The target is a SinR family protein from Clostridium, with the sequence: MSIYLITYHLREDNENCGCGNDEHHHHNDANLIRKIKSLGAWAHFMPSSFLIHTSMNINELLKDLKSIVSEKDLIFVSKIDSKTSASLTPEVLDWIEKKENN

The starting design is an 89-residue minibinder, with the sequence: SLLDVLFEIEDKLEELFDNWLVINPDGNLSEAIIKVREKDLKPGKKEEAKKFFKKIVKDYSSSITITIIFDNIKLKLSDEGVEVFVLRQ

Predicted starting complex, target first:
């Protein structure tokens, strides 16, 4: 099992969610978020960033995420551990430590 | 579905708090932990946040386990007991 950081920037297109509602931000990343949350234990620790704990390797993971997004979207995935990560949010570091020891 | 519930919750957290964290501890889609801090509550949003947490208890307590941690005070949203919301003045 590995821990990955996933961070993304999804481009707005003119054909984005027809609602155009600025109070309701679910539309352009909803499919991606559903996919990420299906891959294992997760932490949604920044608006467009997740940690996940999964048995997938990085190439399988990126392939899966790429199938959900469009060609203009940006995704970055990195395998991480507690020895090379730092955060101002202790709960994020605690989650990493707990998951890497399992 | 649980994921639709989490979307609604996360959207509302973004409206009420400058920072928030949601954790699925074990990959079990019936459980989530919400961590927020009073210092991140947006100005003038205290009553709306209270209503929101009470709505979560009312609407979802029988089907999912949601734990709200607010400034190290744990609030449990489940069908087993009385939930206590503590929002500091």
């Amino acid at each position: 099992m590995s821990i990955y950081l996933i961070t993304y920037h999804l481009r707005e297109d003119n054909e984005n969610c027809g609602c155009g509602n600025d109070e309701h931000h679910h539309h352009n990343d909803a499919n991606l978020i559903r996919k990420i949350k299906s891959l294992g234990a997760w932490a949604h620790f920044m608006p467009s960033s997740f940690l996940i704990h999964t048995s997938m390797n990085i190439n399988e993971l990126l392939k899966d995420l790429k199938s959900i997004v469009s060609e203009k979207d940006l995704i970055f995935v990195s395998k991480i551990d507690s020895k090379t990560s730092a955060s101002l949010t202790p709960e994020v570091l605690d989650w990493i430590e707990k998951k890497e020891n399992n | 579905s649980l994921l639709d519930v989490l979307f609604e919750i996360e959207d509302k957290l973004e409206e009420l708090f400058d920072n928030w964290l949601v954790i699925n501890p074990d990959g079990n889609l019936s459980e989530a932990i919400i961590k927020v801090r009073e210092k991140d509550l947006k100005p003038g949003k205290k009553e709306e946040a209270k209503k929101f947490f009470k709505k979560i208890v009312k609407d979802y307590s029988s089907s999912i386990t949601i734990t709200i941690i607010f400034d190290n005070i744990k609030l449990k949203l489940s069908d087993e007991g009385v939930e206590v919301f503590v929002l500091r003045q």

The site comprises a target strand running from Ala41 to Phe45 and its neighbouring helices. The binder's first strand pairs with it through backbone hydrogen bonds to target Trp42 and His44, while the binder's first helix rests against target Ala30, Ile33, Arg34 and Lys37. All structures and shifts in binding described here come from computation, not experiment. Each candidate is made from the incumbent, the best design up to that point.

The binder is first modified through W20Y and N24W, and its predicted affinity falls sharply. Binder Trp20 lies against target His44, which tyrosine only grazes, whereas the new Trp24 retains the backbone hydrogen bond and packing with target Trp42. Looser packing at position 20 or excess bulk at 24 could be responsible.

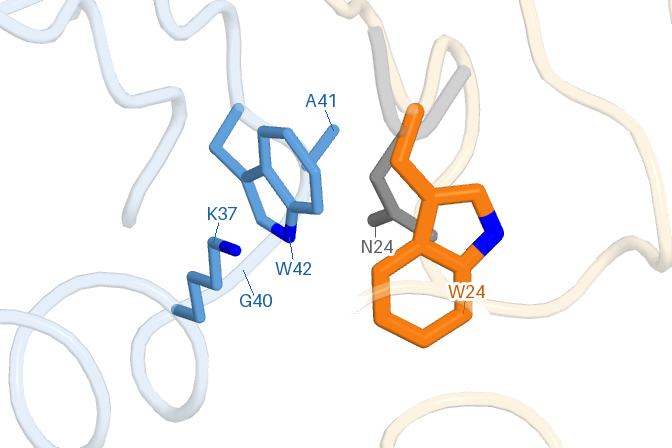
N24W is shown with the old side chain in gray, the new one in orange, and target Lys37, Gly40, Ala41 and Trp42 in blue. Here and below, any dashes link polar atoms that lie close in one sampled model; only those that persist from model to model count as bonds in the text.

The E15N and D26E candidate brings no predicted gain or loss. Asparagine removes a negative charge from the vicinity of target Glu23, to no evident benefit, and glutamate preserves the salt bridge from binder position 26 to target Lys99.

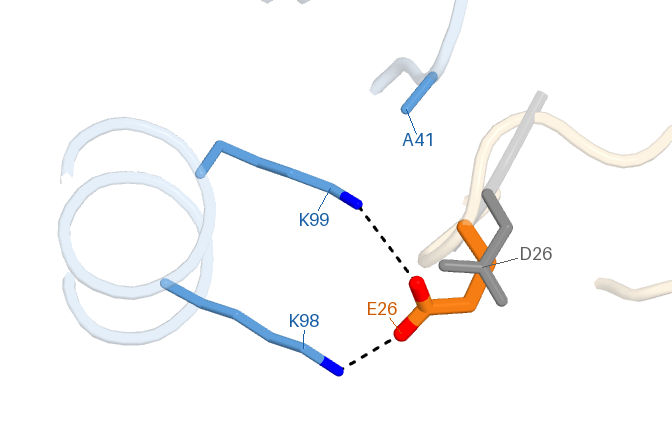
D26E is shown with target Ala41, Lys98 and Lys99.

What D11N does, in essence, is leave predicted binding as it was. Neither the acid nor the amide holds a steady target contact from this position in the binder's first helix.

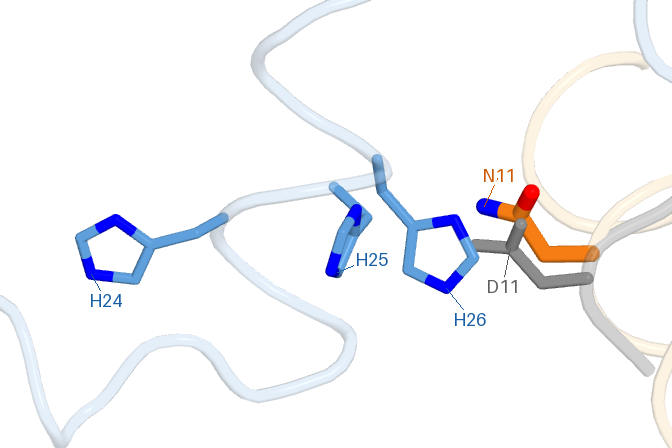
D11N is shown with target His24, His25 and His26.

Binding is computed for P43E and S78D, which together neither help nor hurt. Both add negative charge to binder loops, at positions that engage the target neither before nor after.

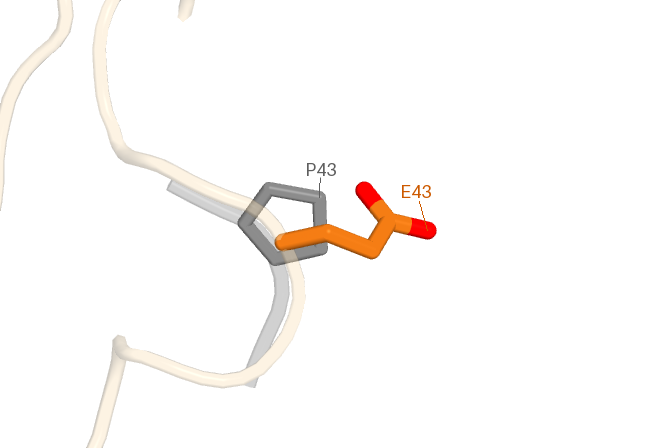
P43E is shown, with no target residue near enough to draw.

With D4W and N24M, the binder's expected affinity drops steeply. In the incumbent, Asp4 forms a salt bridge with target Arg34, and Asn24 pairs with target Trp42; the candidate cannot be placed reliably on the target. Losing the charge may matter, although both candidates that enlarge binder Asn24 fare badly, casting suspicion there too.

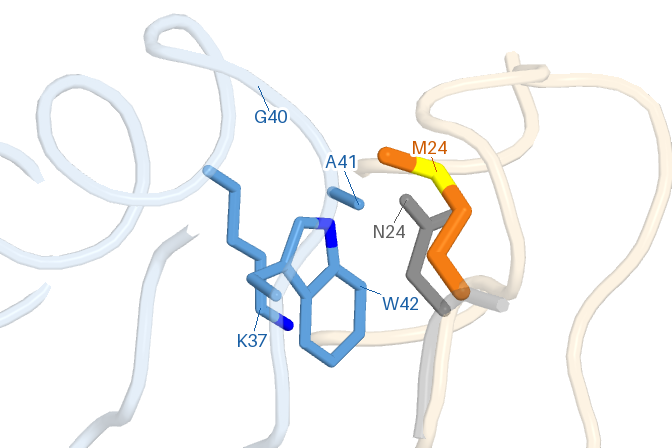
N24M is shown with target Lys37, Gly40, Ala41 and Trp42.

The candidate with D11E, I23E, L29N and N72D is dropped, as it is predicted to bind far worse and adopts no dependable pose. None of the replaced residues has a firm target contact. Binder Ile23 does skim target Trp42, Ala43 and Trp95, nonpolar surroundings that may suit a carboxylate poorly, but this change is not tested alone.

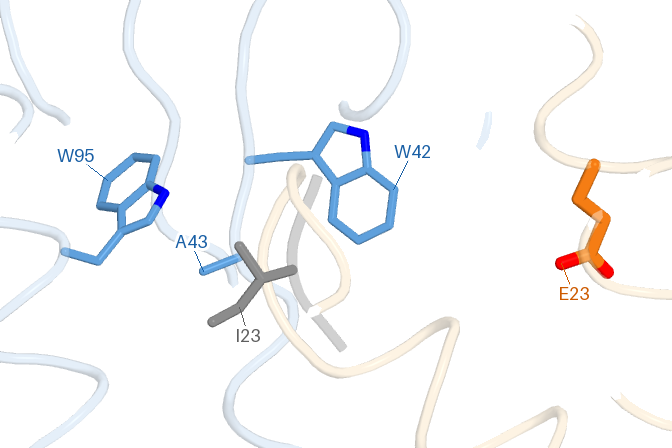
I23E is overlaid on the earlier design's pose, with target Trp42, Ala43 and Trp95.

The effect of E10N, P25W, G27T and K35R is to reduce modelled binding greatly, leaving the binder's placement uncertain. Binder Glu10 ordinarily forms a salt bridge with target Lys37 and a hydrogen bond with target His44. A neutral asparagine cannot supply that bridge, which makes it one plausible cause among the four changes.

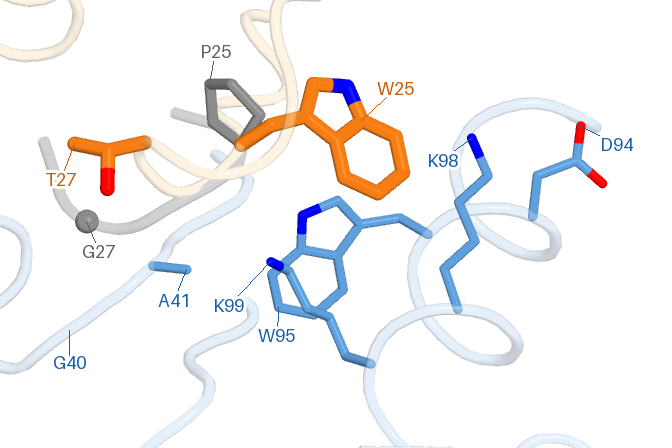
P25W and G27T are shown with target Gly40, Ala41, Asp94, Trp95, Lys98 and Lys99.

Binding is evaluated for F7M, E10R, D11H and I23V, which are predicted to hurt it severely. No reliable complex emerges. The candidate gives up the ring that binder Phe7 sets against target Ala30, Ile33 and Arg34, and would put a positive charge beside target Lys37; either could contribute.

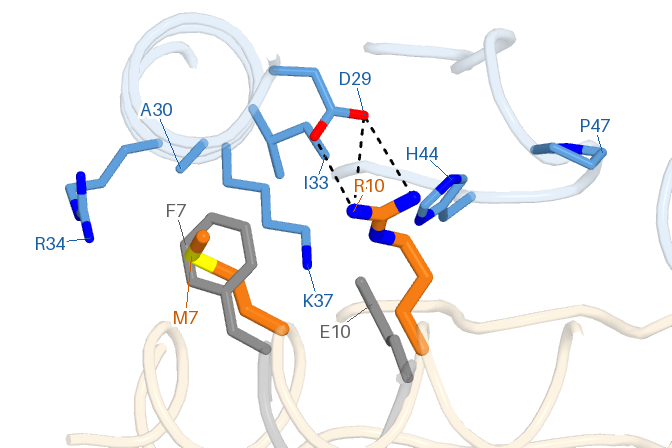
E10R and F7M are shown with target Asp29, Ala30, Ile33, Arg34, Lys37, His44 and Pro47.

When the binder is modified through E10G alone, its predicted affinity falls steeply. Glycine has no side chain to offer target Lys37 or His44, and the binding mode becomes uncertain. This isolates binder Glu10 as important, probably for its polar contacts, though glycine may also destabilize the helix.

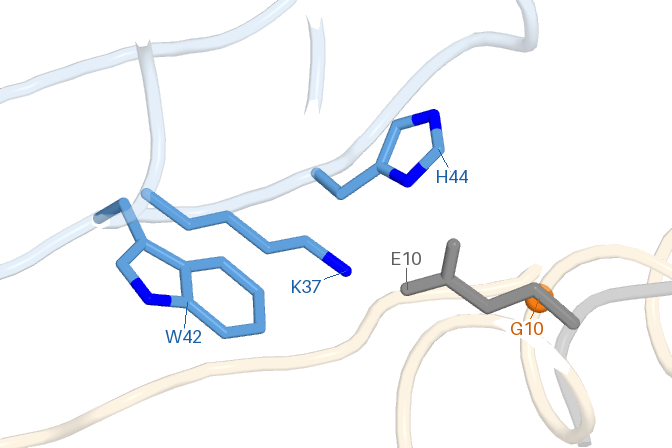
E10G is shown with target Lys37, Trp42 and His44.

The D26P candidate is set aside, with weaker computed binding. Target Lys99 loses both its salt bridge to binder Asp26 and its hydrogen bond to the backbone of binder Pro25. Proline removes the charge and probably also distorts the loop.

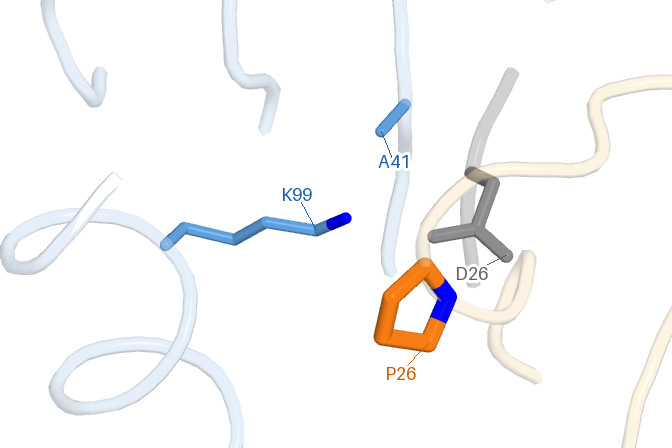
D26P is shown with target Ala41 and Lys99.

What K58E and L77I do is boost predicted binding, and both enter the incumbent. Position 58 lies in the binder's second helix and 77 in its fourth strand, and neither has a lasting target contact before or after. The contacts do not explain this gain.

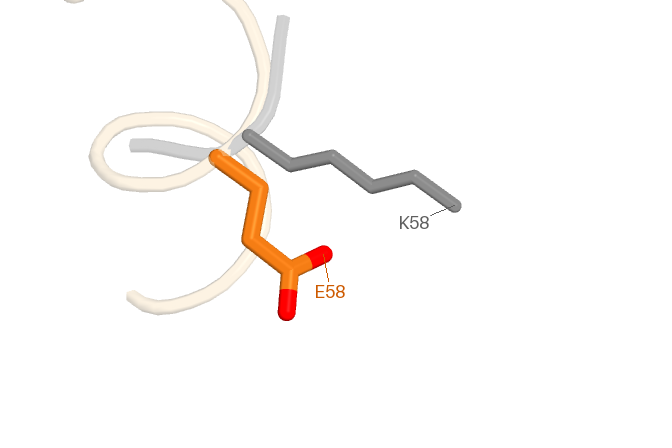
K58E is shown, with no target residue near enough to draw.

Binding is modelled for K35R, which neither helps nor hurts, so the incumbent stands. On the binder's second strand, arginine reproduces lysine's packing and salt bridge with target Glu91. Binder Arg37 gains a bridge to the same glutamate, perhaps offset by loss of the one between binder Asp4 and target Arg34.

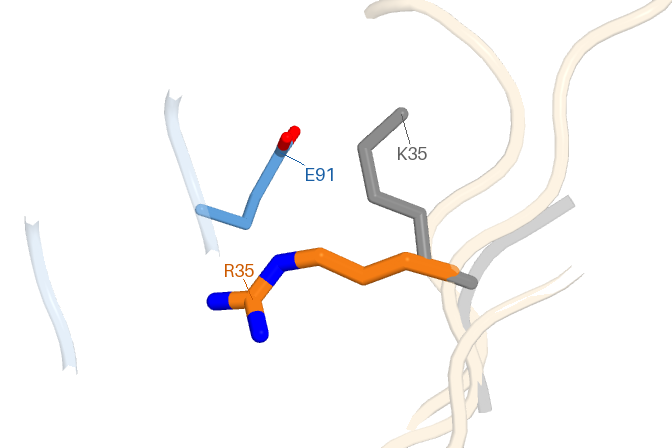
K35R is shown with target Glu91.

Through L29N, the binder's predicted affinity rises, and the change is carried forward. Leucine in this loop only brushes target Lys37, whereas asparagine hydrogen-bonds to that residue's backbone and to target Trp42. These bonds appear to outweigh a lost salt bridge between binder Asp26 and target Lys99. The earlier setback involving L29N therefore probably arose from its companion changes.

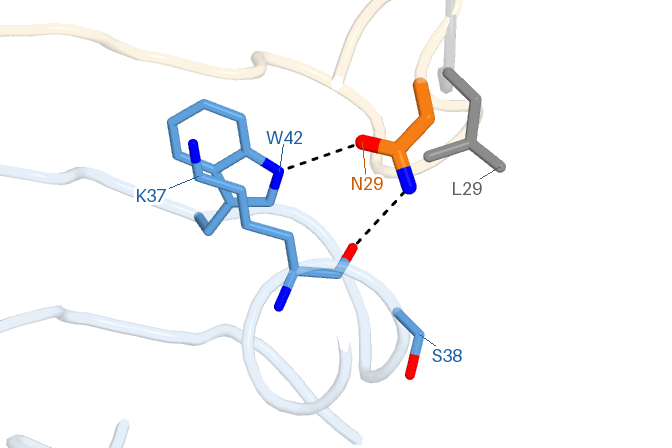
L29N is shown with target Lys37, Ser38 and Trp42.

The candidate with L3E, E10Y, V22W and D26Y is discarded, with far weaker predicted binding and no trustworthy placement. It again removes the carboxylate of binder Glu10. It also forces a large ring into binder position 22, where valine packs against target Trp42 and pairs with the backbone of target His44, so crowding may add to the loss.

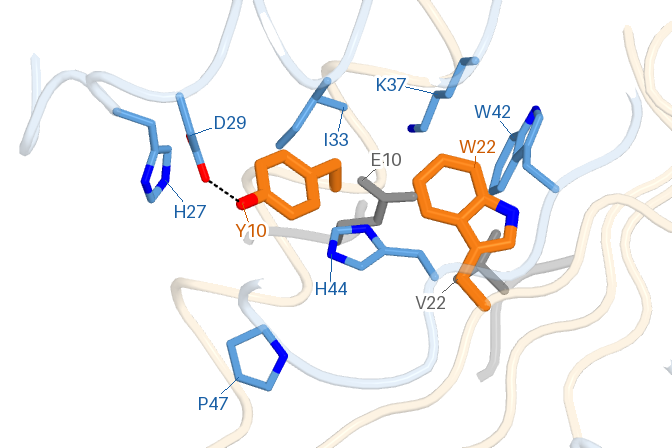
E10Y and V22W are shown with target His27, Asp29, Ile33, Lys37, Trp42, His44 and Pro47.

The net effect of L3Q, N19H, W20F and L21I is to reduce expected binding. Binder Gln3 still meets target Lys37, and binder Ile21 still meets target Phe45. However, position 19 loses a hydrogen bond to target Thr89, position 20 loosens from target His44, and position 21 exchanges target Glu91 and Val92 for Thr89. The cost cannot be assigned to any one change.

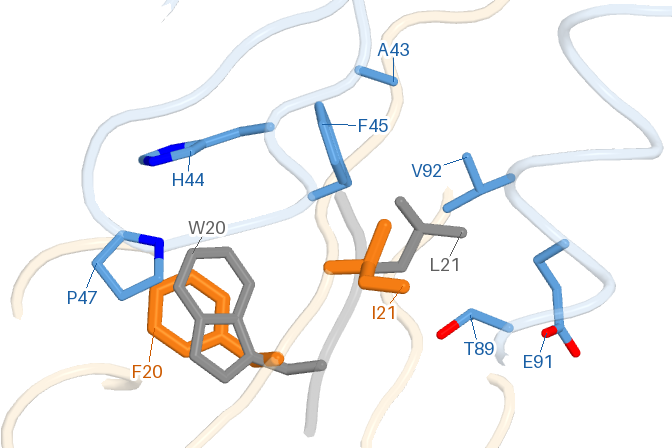
L21I and W20F are shown with target Ala43, His44, Phe45, Pro47, Thr89, Glu91 and Val92.

Binding is computed for L21Y, which hurts it. Leucine on the binder's first strand nestles against target Phe45, Glu91 and Val92. Tyrosine keeps only the first of these, while adding packing and a hydrogen bond with target Thr89. The new polar contact apparently does not compensate for leucine's fit.

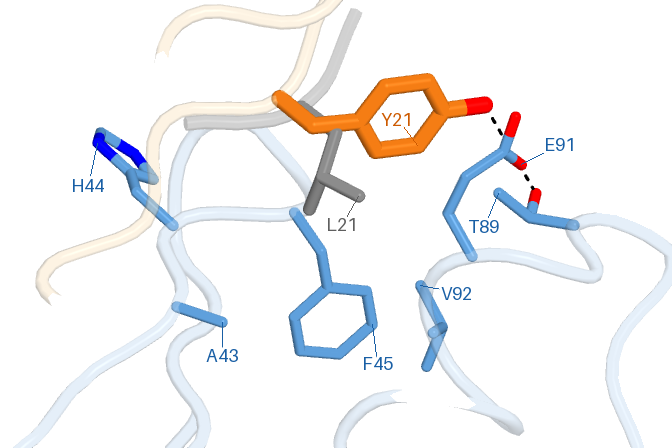
L21Y is shown with target Ala43, His44, Phe45, Thr89, Glu91 and Val92.

The binder is modified through P25W, and its modelled affinity rises, giving a new incumbent. Proline contributes only a backbone hydrogen bond to target Lys99. Tryptophan keeps this bond and lies against target Trp95, Lys98 and Lys99, probably benefiting from the aromatic surface and the lysines' nonpolar stems.

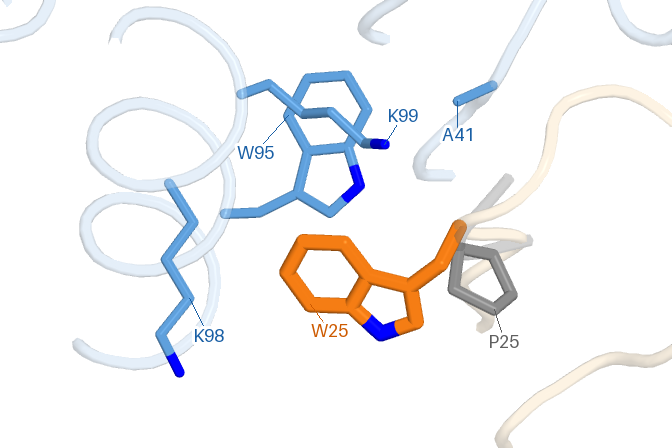
P25W is shown with target Ala41, Trp95, Lys98 and Lys99.

The candidate with K35H, R37D, Y60Q and S78D is kept, as it is predicted to bind better. Binder His35 rests on target Glu91 as lysine did, the other three positions have no steady target contact, and binder Leu21 loses its packing against that glutamate. The binder becomes more negative, but the contacts offer no explanation for the gain.

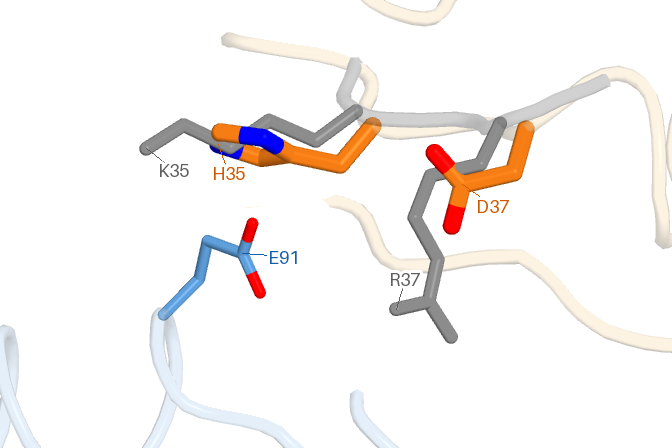
K35H and R37D are shown with target Glu91.

This candidate is the best overall, combining P25W, L29N, K35H, R37D, K58E, Y60Q, L77I and S78D. Its interface is modelled with confidence, and its predicted binding is far better than that of the starting design.

Its sequence is: SLLDVLFEIEDKLEELFDNWLVINWDGNNSEAIIHVDEKDLKPGKKEEAKKFFKKIVEDQSSSITITIIFDNIKLKIDDEGVEVFVLRQ

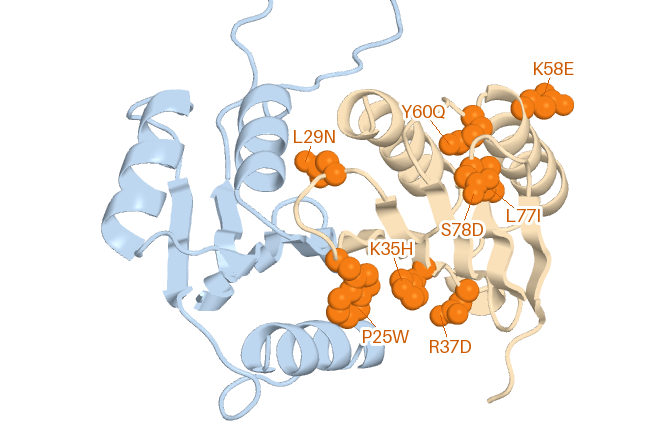
The final complex is shown with the target in pale blue, the binder in pale orange, and side chains that differ from the start as orange spheres.

Against this target, the predictions favor a binder strand whose Val22 and Asn24 pair with the backbone of target His44 and Trp42. Alongside, binder Trp20 covers target His44, binder Leu21 fits target Phe45 and Val92, and binder Ile23 meets target Ala43 and Trp95. The binder's first helix supplies nonpolar Leu3, Leu6 and Phe7, an aspartate at 4 for target Arg34 and, most clearly, a glutamate at 10 for target Lys37 and His44.

The gains traceable to single changes lie in binder loops: a large aromatic at 25 against target Trp95, Lys98 and Lys99, and a small amide at 29 that hydrogen-bonds to target Lys37 and Trp42. In the binder, the predictions disfavor removing Glu10, or placing proline at 26 or tyrosine at 21. Smaller rings at 20, extra bulk at 22 or 24, and charge at 23 also appear unfavorable, though that evidence comes only from combined changes.